Designing an antibody Fv against Helicobacter bilis DNA primase

Target, DNA primase from Helicobacter bilis (possibly a single domain): MPTPLTKPLVCYHEKQTNTQGETMIAKERIQEVKDKDLVNVCERLGIELQKNGRNYVAICPFHIENKASFTINTQKNLWYCFGCGEGGDTIKLYMKMKNVNFVKAIDELSILA

Starting Fv, numbered sequentially along each chain (H: marks heavy residues, L: light residues, and target residues have no prefix): VH: EVQLVESGGGLVQPGGSLRLSCAASGFTIDDKLIHWVRQAPGKGLEWVASILMMLDITSYADSVKGRFTISADTSKNTAYLQMNSLRAEDTAVYYCARNGKLEDKRTGETTSYIAYWGQGTLVTVSS VL: DIQMTQSPSSLSASVGDRVTITCRASQSIGDNLAWYQQKPGKAPKLLIYSADNLKSGVPSRFSGSRSGTDFTLTISSLQPEDFATYYCQQNFGGPATFGQGTKVEIK

Predicted complex (target, then binder):
Amino acid sequence: MPTPLTKPLVCYHEKQTNTQGETMIAKERIQEVKDKDLVNVCERLGIELQKNGRNYVAICPFHIENKASFTINTQKNLWYCFGCGEGGDTIKLYMKMKNVNFVKAIDELSILA
Amino acid sequence: EVQLVESGGGLVQPGGSLRLSCAASGFTIDDKLIHWVRQAPGKGLEWVASILMMLDITSYADSVKGRFTISADTSKNTAYLQMNSLRAEDTAVYYCARNGKLEDKRTGETTSYIAYWGQGTLVTVSS
Amino acid sequence: DIQMTQSPSSLSASVGDRVTITCRASQSIGDNLAWYQQKPGKAPKLLIYSADNLKSGVPSRFSGSRSGTDFTLTISSLQPEDFATYYCQQNFGGPATFGQGTKVEIK
């Protein structure tokens, strides 16, 4: 059942283009991918996390500074970097780490254990 | 247009309480780093507190810990500073401020600095 | 905690003068420093970020530089609208820390 449902969405948009396709992705599938545990995803992406109270912290992978400004709230499953002001959910993290578009991030995250 | 509008300042006796409000417009406060920065008459700028609603993170200057509480109400798009056990040295203009994203011209990387300020609201703590 | 030591506390200058203000960090902070201008009765205004990046709309007579933990704000030819108080702010970590300010007054 893996499936054909994901292929037509190669038409994820640029005008119709890279982004049109993503509108074909079911909201339920998007939510399943968003709910993938950020701590696990970060570990799979090679981000070295350290526990800090209820949160996790790391050196931010998105800008070059020597401080642990990247923070994960595990209850909300969201991240934010105090150094560069970027933040988001699991999908945004993956898009930025892999430099891939929304549709590709969902596809790749879907098969990440 | 990004705007921050403070209110709630006034005259209060030592030991009293006030709640300051910072009404935000042109953005939603959920994923922005919001600060209170104060300035006593004739003195410099002093950071007081910060909040990031997105991660439920707050932080405070040592001078106000245990007396001041920063909070926000996303449905009203407003941040607050509850000030209790006020002292004469808390007399200041209180500014609400927000970080903005900026681009480092050498590297192209995004960076973040306080870039938006409200007009300030005066708190006077006096007998 | 990171302390920012700003000097001088005040200076007097004439229109057209070159003005230099310094800020020293108590530890290495890289380029993580901003400069703000504040006029009486107004909120601060961001001038320079990341040590030497000029904020959009700020006149080119303003510049910033770093040497180690020493940061410099320079106004190459002082104008009447530049009489104000200037603050540095470290953006590296911990509590946001401002320098104590430098008041630039007309001579």

All structures, gains and losses described here are computed estimates, not measurements.

1. Problem: H:L33 rests on F82, and H:L55 lies against T71, N73 and L78 to Y80. H:D56 forms a salt bridge with K76, and L:F92 contacts K67. What does H:L33→Y + H:L55→Q + H:D56→N + L:F92→I do to binding? Solution: Predicted binding becomes much weaker, with no reliable pose. Putting an amide on a largely hydrophobic patch and removing a salt bridge could both hurt, but their effects cannot be separated.

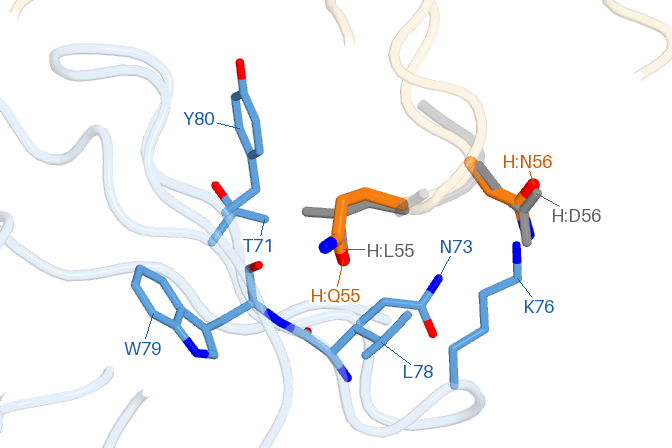
H:L55→Q and H:D56→N overlaid on the earlier pose near N73, K76, L78 and Y80, with old side chains gray, new ones orange and target residues blue. Each close-up shows one of several predicted models, with close polar atoms joined by dashes; the text goes by what most predictions agree on, which may be fewer bonds.

2. Problem: H:D31 grazes Y80, H:K101 lies against G85 and pairs with E86, and L:F92 contacts K67. What is the expected affinity change for H:D31→K + H:K101→R + L:F92→L? Solution: A large decrease, with no dependable pose. Arginine keeps the positive charge, so its bulkier tip or the accompanying substitutions may be responsible.

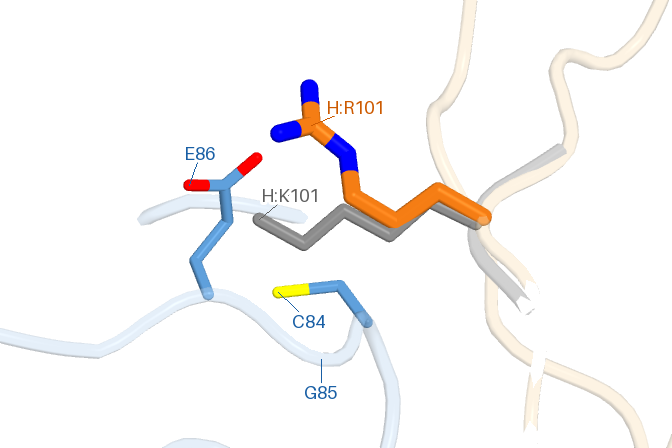
H:K101→R overlaid on the earlier pose beside C84, G85 and E86.

3. Problem: H:L52 sits against Y80 and F82, the H:M53 backbone hydrogen-bonds to K76, and L:N32 has no consistent contact. Should H:L52→I + H:M53→A + L:N32→D be avoided? Solution: Here, yes: predicted binding drops sharply and the pose is uncertain. Altering adjacent residues might unsettle CDR-H2, though no single cause is isolated.

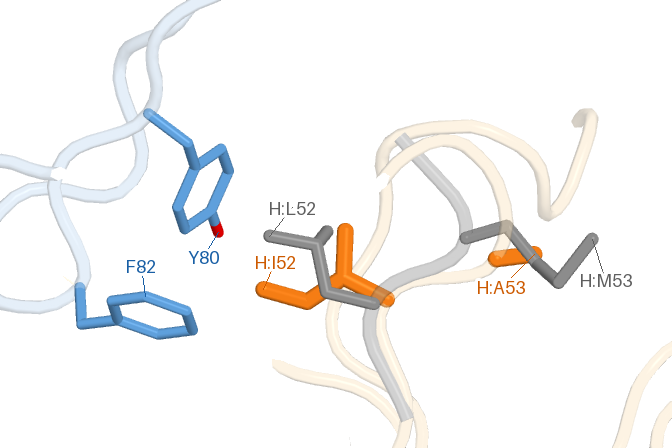
H:L52→I and H:M53→A overlaid on the earlier pose near Y80 and F82.

4. Problem: H:K101 touches G85 and forms a salt bridge with E86, although the positive K92 is nearby. How does H:K101→H alone affect binding? Solution: Modelled binding becomes far weaker, without a reliable pose. Histidine is shorter and mostly uncharged, so it probably cannot maintain the pairing with E86.

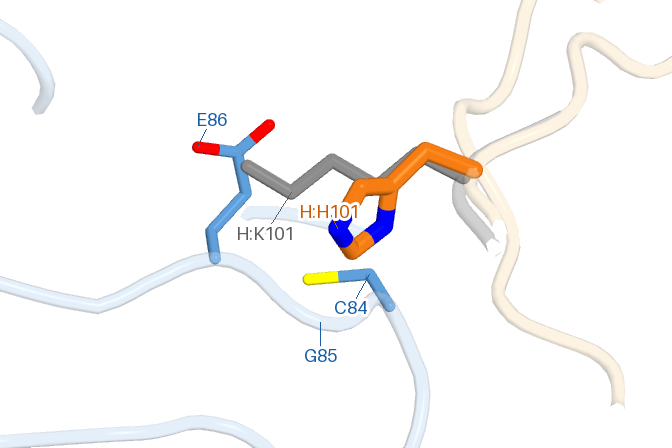
H:K101→H overlaid on the earlier pose beside C84, G85 and E86.

5. Problem: H:L52 contacts the rings of Y80 and F82. What affinity change is expected from H:L52→I alone? Solution: A large decrease, and the candidate has no trustworthy pose. Isoleucine is equally large but branches closer to the backbone, which may fit poorly among the starting loop's other residues.

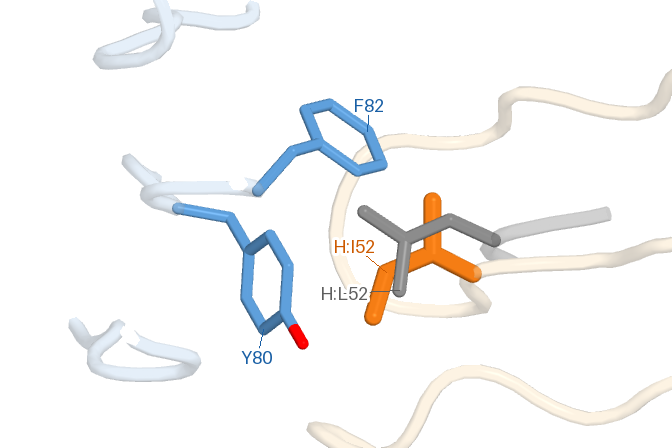
H:L52→I with Y80 and F82.

6. Problem: H:T111 brushes G83 and C84, L:N32 has no consistent contact, and L:F92 lies against K67 with a backbone hydrogen bond. Should H:T111→V + L:N32→D + L:F92→Y be avoided? Solution: No, it boosts predicted binding and becomes the current lead. L:Y92 stays against K67 and hydrogen-bonds to N66, while the backbone bonds from L:92 and L:N91 to K67 disappear. H:V111 still only brushes the target, and L:D32 makes no steady contact. Tyrosine's added polarity, or an acid near K67, may help, but the credit belongs to the set.

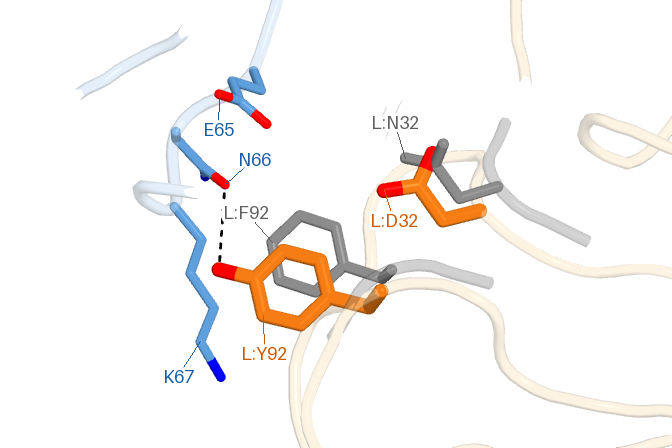
L:F92→Y and L:N32→D near E65, N66 and K67.

7. Problem: In the current lead, H:L52 still meets Y80 and F82. What consequence does H:L52→W have for binding? Solution: Computed binding becomes much weaker, and no pose is credible. An indole is probably too bulky for the space beside these rings.

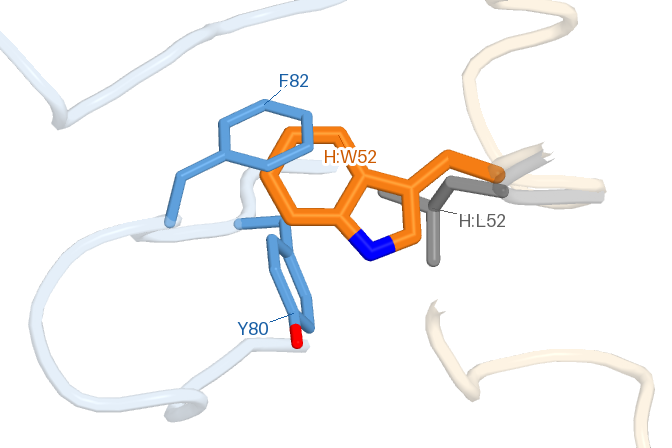
H:L52→W overlaid on the earlier pose near Y80 and F82.

8. Problem: H:M54 lies over L78, G87 and G88, and its backbone bonds to K76. What is the expected affinity change for H:M54→I? Solution: A steep decrease, with the pose left uncertain. Glycines allow a close approach, and a side chain branched next to its backbone may sit badly against that surface.

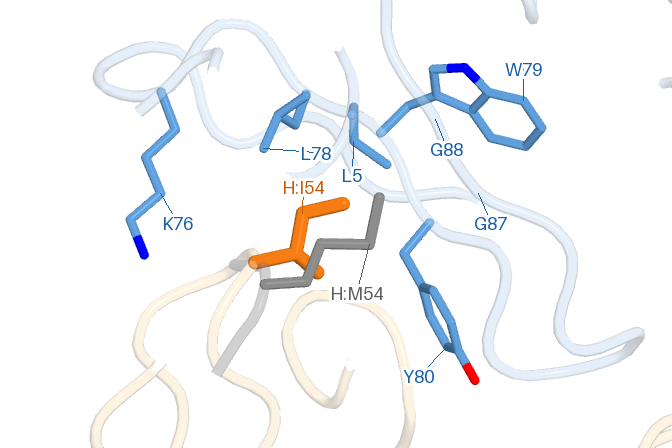
H:M54→I among K76, L78, Y80, G87 and G88.

9. Problem: H:K101 touches G85 and pairs with E86. Should H:K101→L be avoided? Solution: Yes, predicted binding falls a long way and no reliable pose emerges. Leucine offers hydrocarbon but no charge, so this result, like that for histidine, suggests that E86 needs a positive partner.

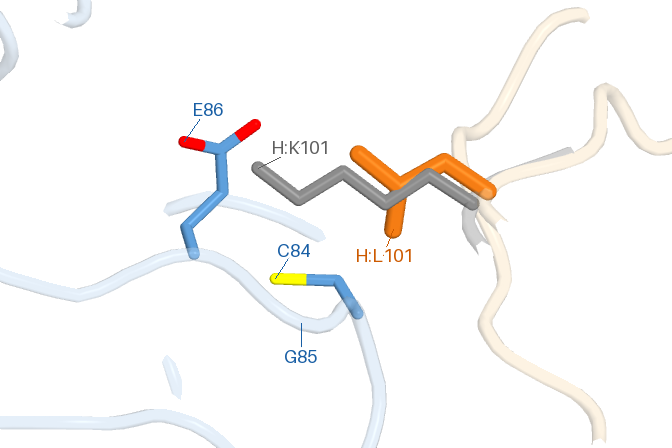
H:K101→L beside C84, G85 and E86.

10. Problem: H:D30, in CDR-H1, has no lasting contact with the target. What does H:D30→Y do to binding? Solution: Predicted binding becomes stronger, and this candidate is the current lead. H:Y30 just reaches K76 and L78. Its ring may cover the edge of the hydrophobic patch, although such light contact explains the gain only partly.

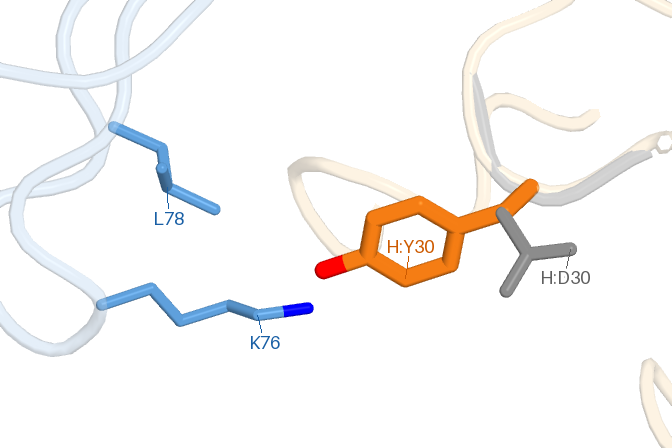
H:D30→Y near K76 and L78.

11. Problem: H:D31 grazes Y80, while H:M54 and H:L55 cover the patch around L78. H:S112 touches C84 and forms a backbone-to-backbone hydrogen bond with G83. What affinity change is expected for H:D31→F + H:M54→L + H:L55→Q + H:S112→I? Solution: A large decrease, without a dependable pose. Glutamine at H:55 is again a suspect, as is crowding at H:112, but neither is tested alone.

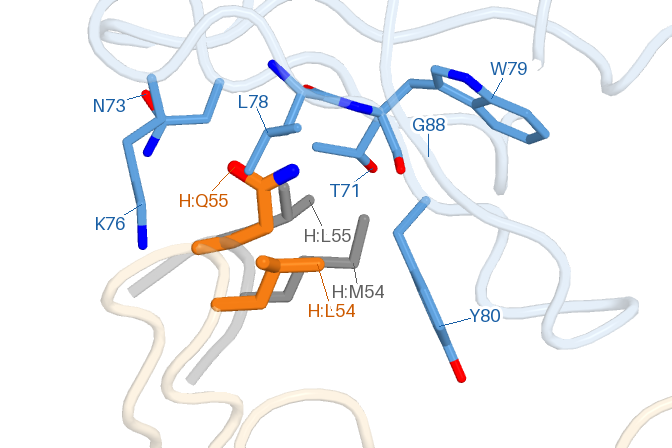
H:L55→Q and H:M54→L overlaid on the earlier pose near N73, L78, Y80 and G88.

12. Problem: H:L52 meets Y80 and F82, H:K101 bonds to G85 and E86, H:S112 adjoins G83 and C84, and L:D32 skims K67. Should H:L52→E + H:K101→N + H:S112→V + L:D32→Y be avoided? Solution: Yes, modelled binding drops heavily and the pose is unresolved. An acid against aromatic rings and the removal of E86's partner are both plausible costs.

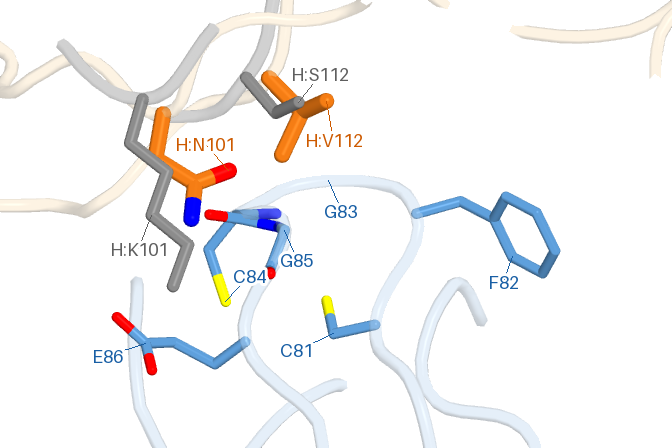
H:S112→V and H:K101→N overlaid on the earlier pose along C81 to E86.

13. Problem: H:E109 lies against H63 and I64 and hydrogen-bonds to the I64 backbone. How does H:E109→Y affect binding? Solution: Computed binding becomes stronger, making this the current lead. H:Y109 keeps both neighbors without the hydrogen bond, and H:T107 now also contacts I64. A broad ring probably suits the histidine and isoleucine better than a carboxylate does.

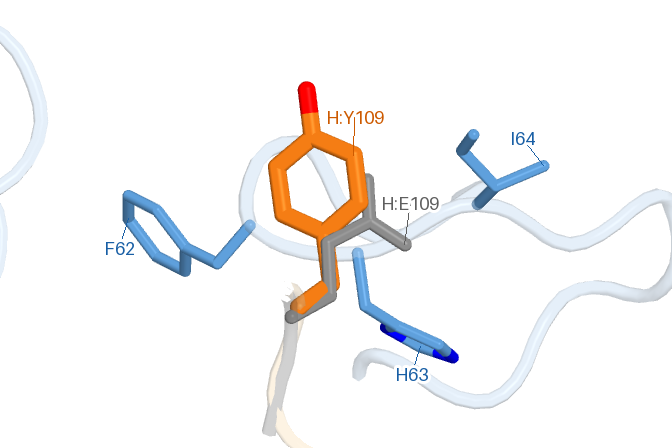
H:E109→Y beside F62, H63 and I64.

14. Problem: H:L52 contacts Y80 and F82, the H:M53 backbone bonds to K76, and L:G93 grazes K67. What is the expected affinity change for H:L52→I + H:M53→A + L:G93→S? Solution: A decrease. H:I52 and H:A53 preserve the old contacts, and L:S93 settles against K67. However, H:M54 trades G88 for Y80, and H:D56 loses its contact and salt bridge with K76. A small shift of CDR-H2 that breaks this pairing may account for the loss.

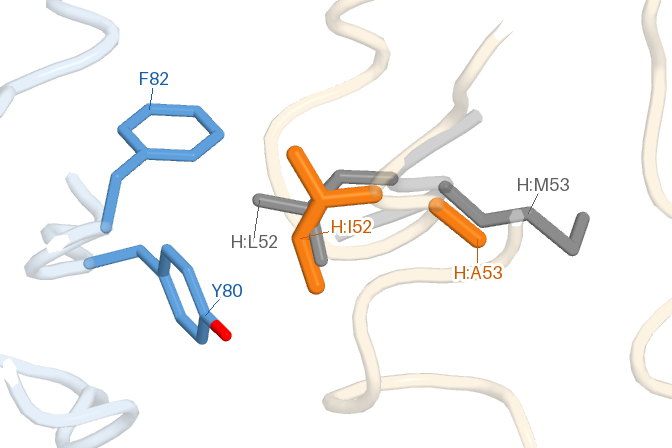
H:L52→I and H:M53→A near Y80 and F82.

15. Problem: H:S112 touches C84, and its backbone bonds to that of G83. Should H:S112→K be avoided? Solution: Yes, predicted binding drops sharply, with no convincing pose. The chains approach closely here, probably leaving little room for lysine. Crowding would also fit the earlier candidates carrying isoleucine or valine.

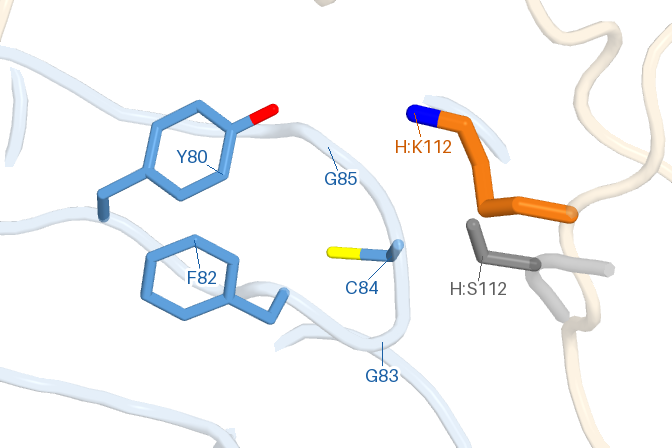
H:S112→K near F82, G83, C84 and G85.

16. Problem: H:Y30 skims K76 and L78, H:D56 pairs with K76, H:K101 pairs with E86, and H:T110 touches C84. What does H:Y30→G + H:D56→W + H:K101→N + H:T110→R do to binding? Solution: Predicted binding becomes far weaker. H:G30 loses contact, H:W56 lies against K76 without a salt bridge, and H:N101 only brushes C84 and G85. H:R110 takes over the pairing with E86, but apparently cannot offset the combined losses.

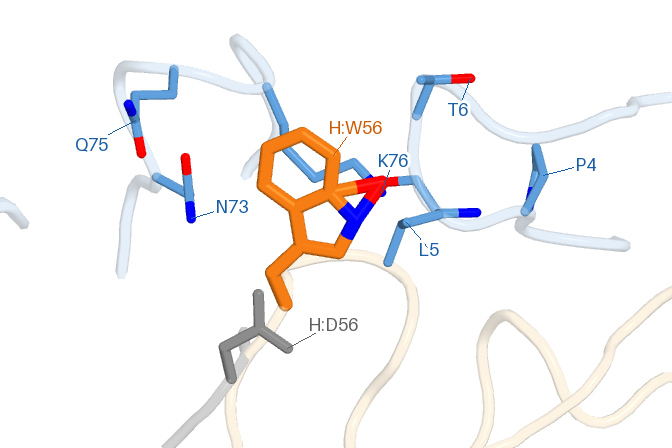
H:D56→W near L5, N73, Q75 and K76.

17. Problem: H:L52 meets Y80 and F82, H:M54 covers L78, G87 and G88, and H:L55 spans T71, N73 and L78 to Y80. L:P95 has no steady contact. What affinity change is expected for H:L52→I + H:M54→L + H:L55→I + L:P95→R? Solution: An increase, so this becomes the current lead. H:I52 keeps both rings, H:L54 exchanges G88 for Y80, and H:I55 adds F82. Their backbone bonds persist, H:Y30 gains a hydrogen bond to K76, and L:R95 makes no steady contact. The aliphatic residues may fit better as a group, which would explain why H:I52 is tolerated here despite its result in candidate 5.

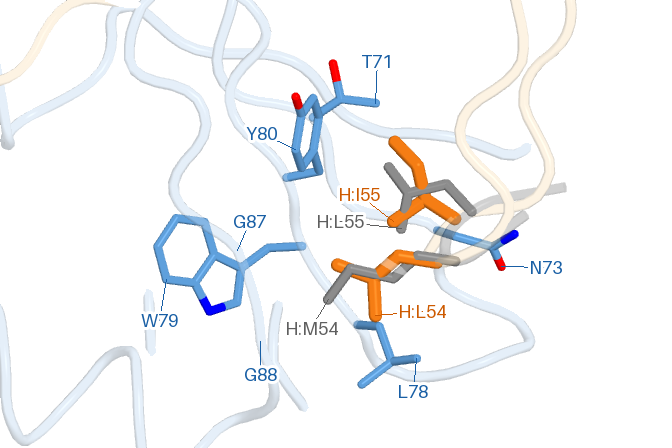
H:L55→I and H:M54→L near N73, L78, Y80, G87 and G88.

Candidate 17 is the best overall, carrying the substitutions of candidates 6, 10 and 13 along with its own. It has a confidently modelled interface and is predicted to bind far better than the starting Fv.

Final Fv: VH: EVQLVESGGGLVQPGGSLRLSCAASGFTIYDKLIHWVRQAPGKGLEWVASIIMLIDITSYADSVKGRFTISADTSKNTAYLQMNSLRAEDTAVYYCARNGKLEDKRTGYTVSYIAYWGQGTLVTVSS VL: DIQMTQSPSSLSASVGDRVTITCRASQSIGDDLAWYQQKPGKAPKLLIYSADNLKSGVPSRFSGSRSGTDFTLTISSLQPEDFATYYCQQNYGGRATFGQGTKVEIK

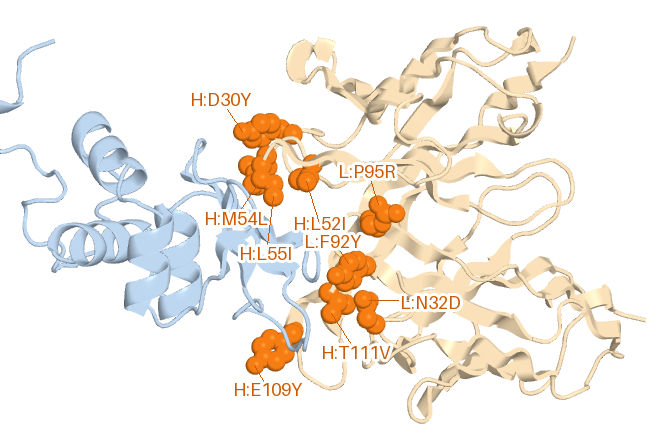
The final complex, with the target pale blue, the binder pale orange and side chains that differ from the start shown as orange spheres.

The predictions favor an aliphatic surface against L78, Y80 and F82, supplied by H:I52, H:L54 and H:I55 with support from H:L33 and H:I57. Shape appears to matter as much as hydrophobicity, so these positions are best considered together. CDR-H2 also makes backbone hydrogen bonds to N73 and K76.

Around that core, the models favor lysine at H:101 for E86, aspartate at H:56 for K76, and a small serine at H:112 against G83 and C84. Tyrosine suits the edges, with H:Y30 at K76 and H:Y109 at H63 and I64. In the final model, K67 is held by L:Y92, the L:N91 backbone and a salt bridge from L:D32, though none of these is tested alone.

The clearest things to avoid are tryptophan at H:52, isoleucine at H:54, lysine at H:112 and uncharged residues at H:101. Polar replacements at H:52 or H:55 and loss of the H:56 acid also look unfavorable, but that evidence comes only from combined substitutions.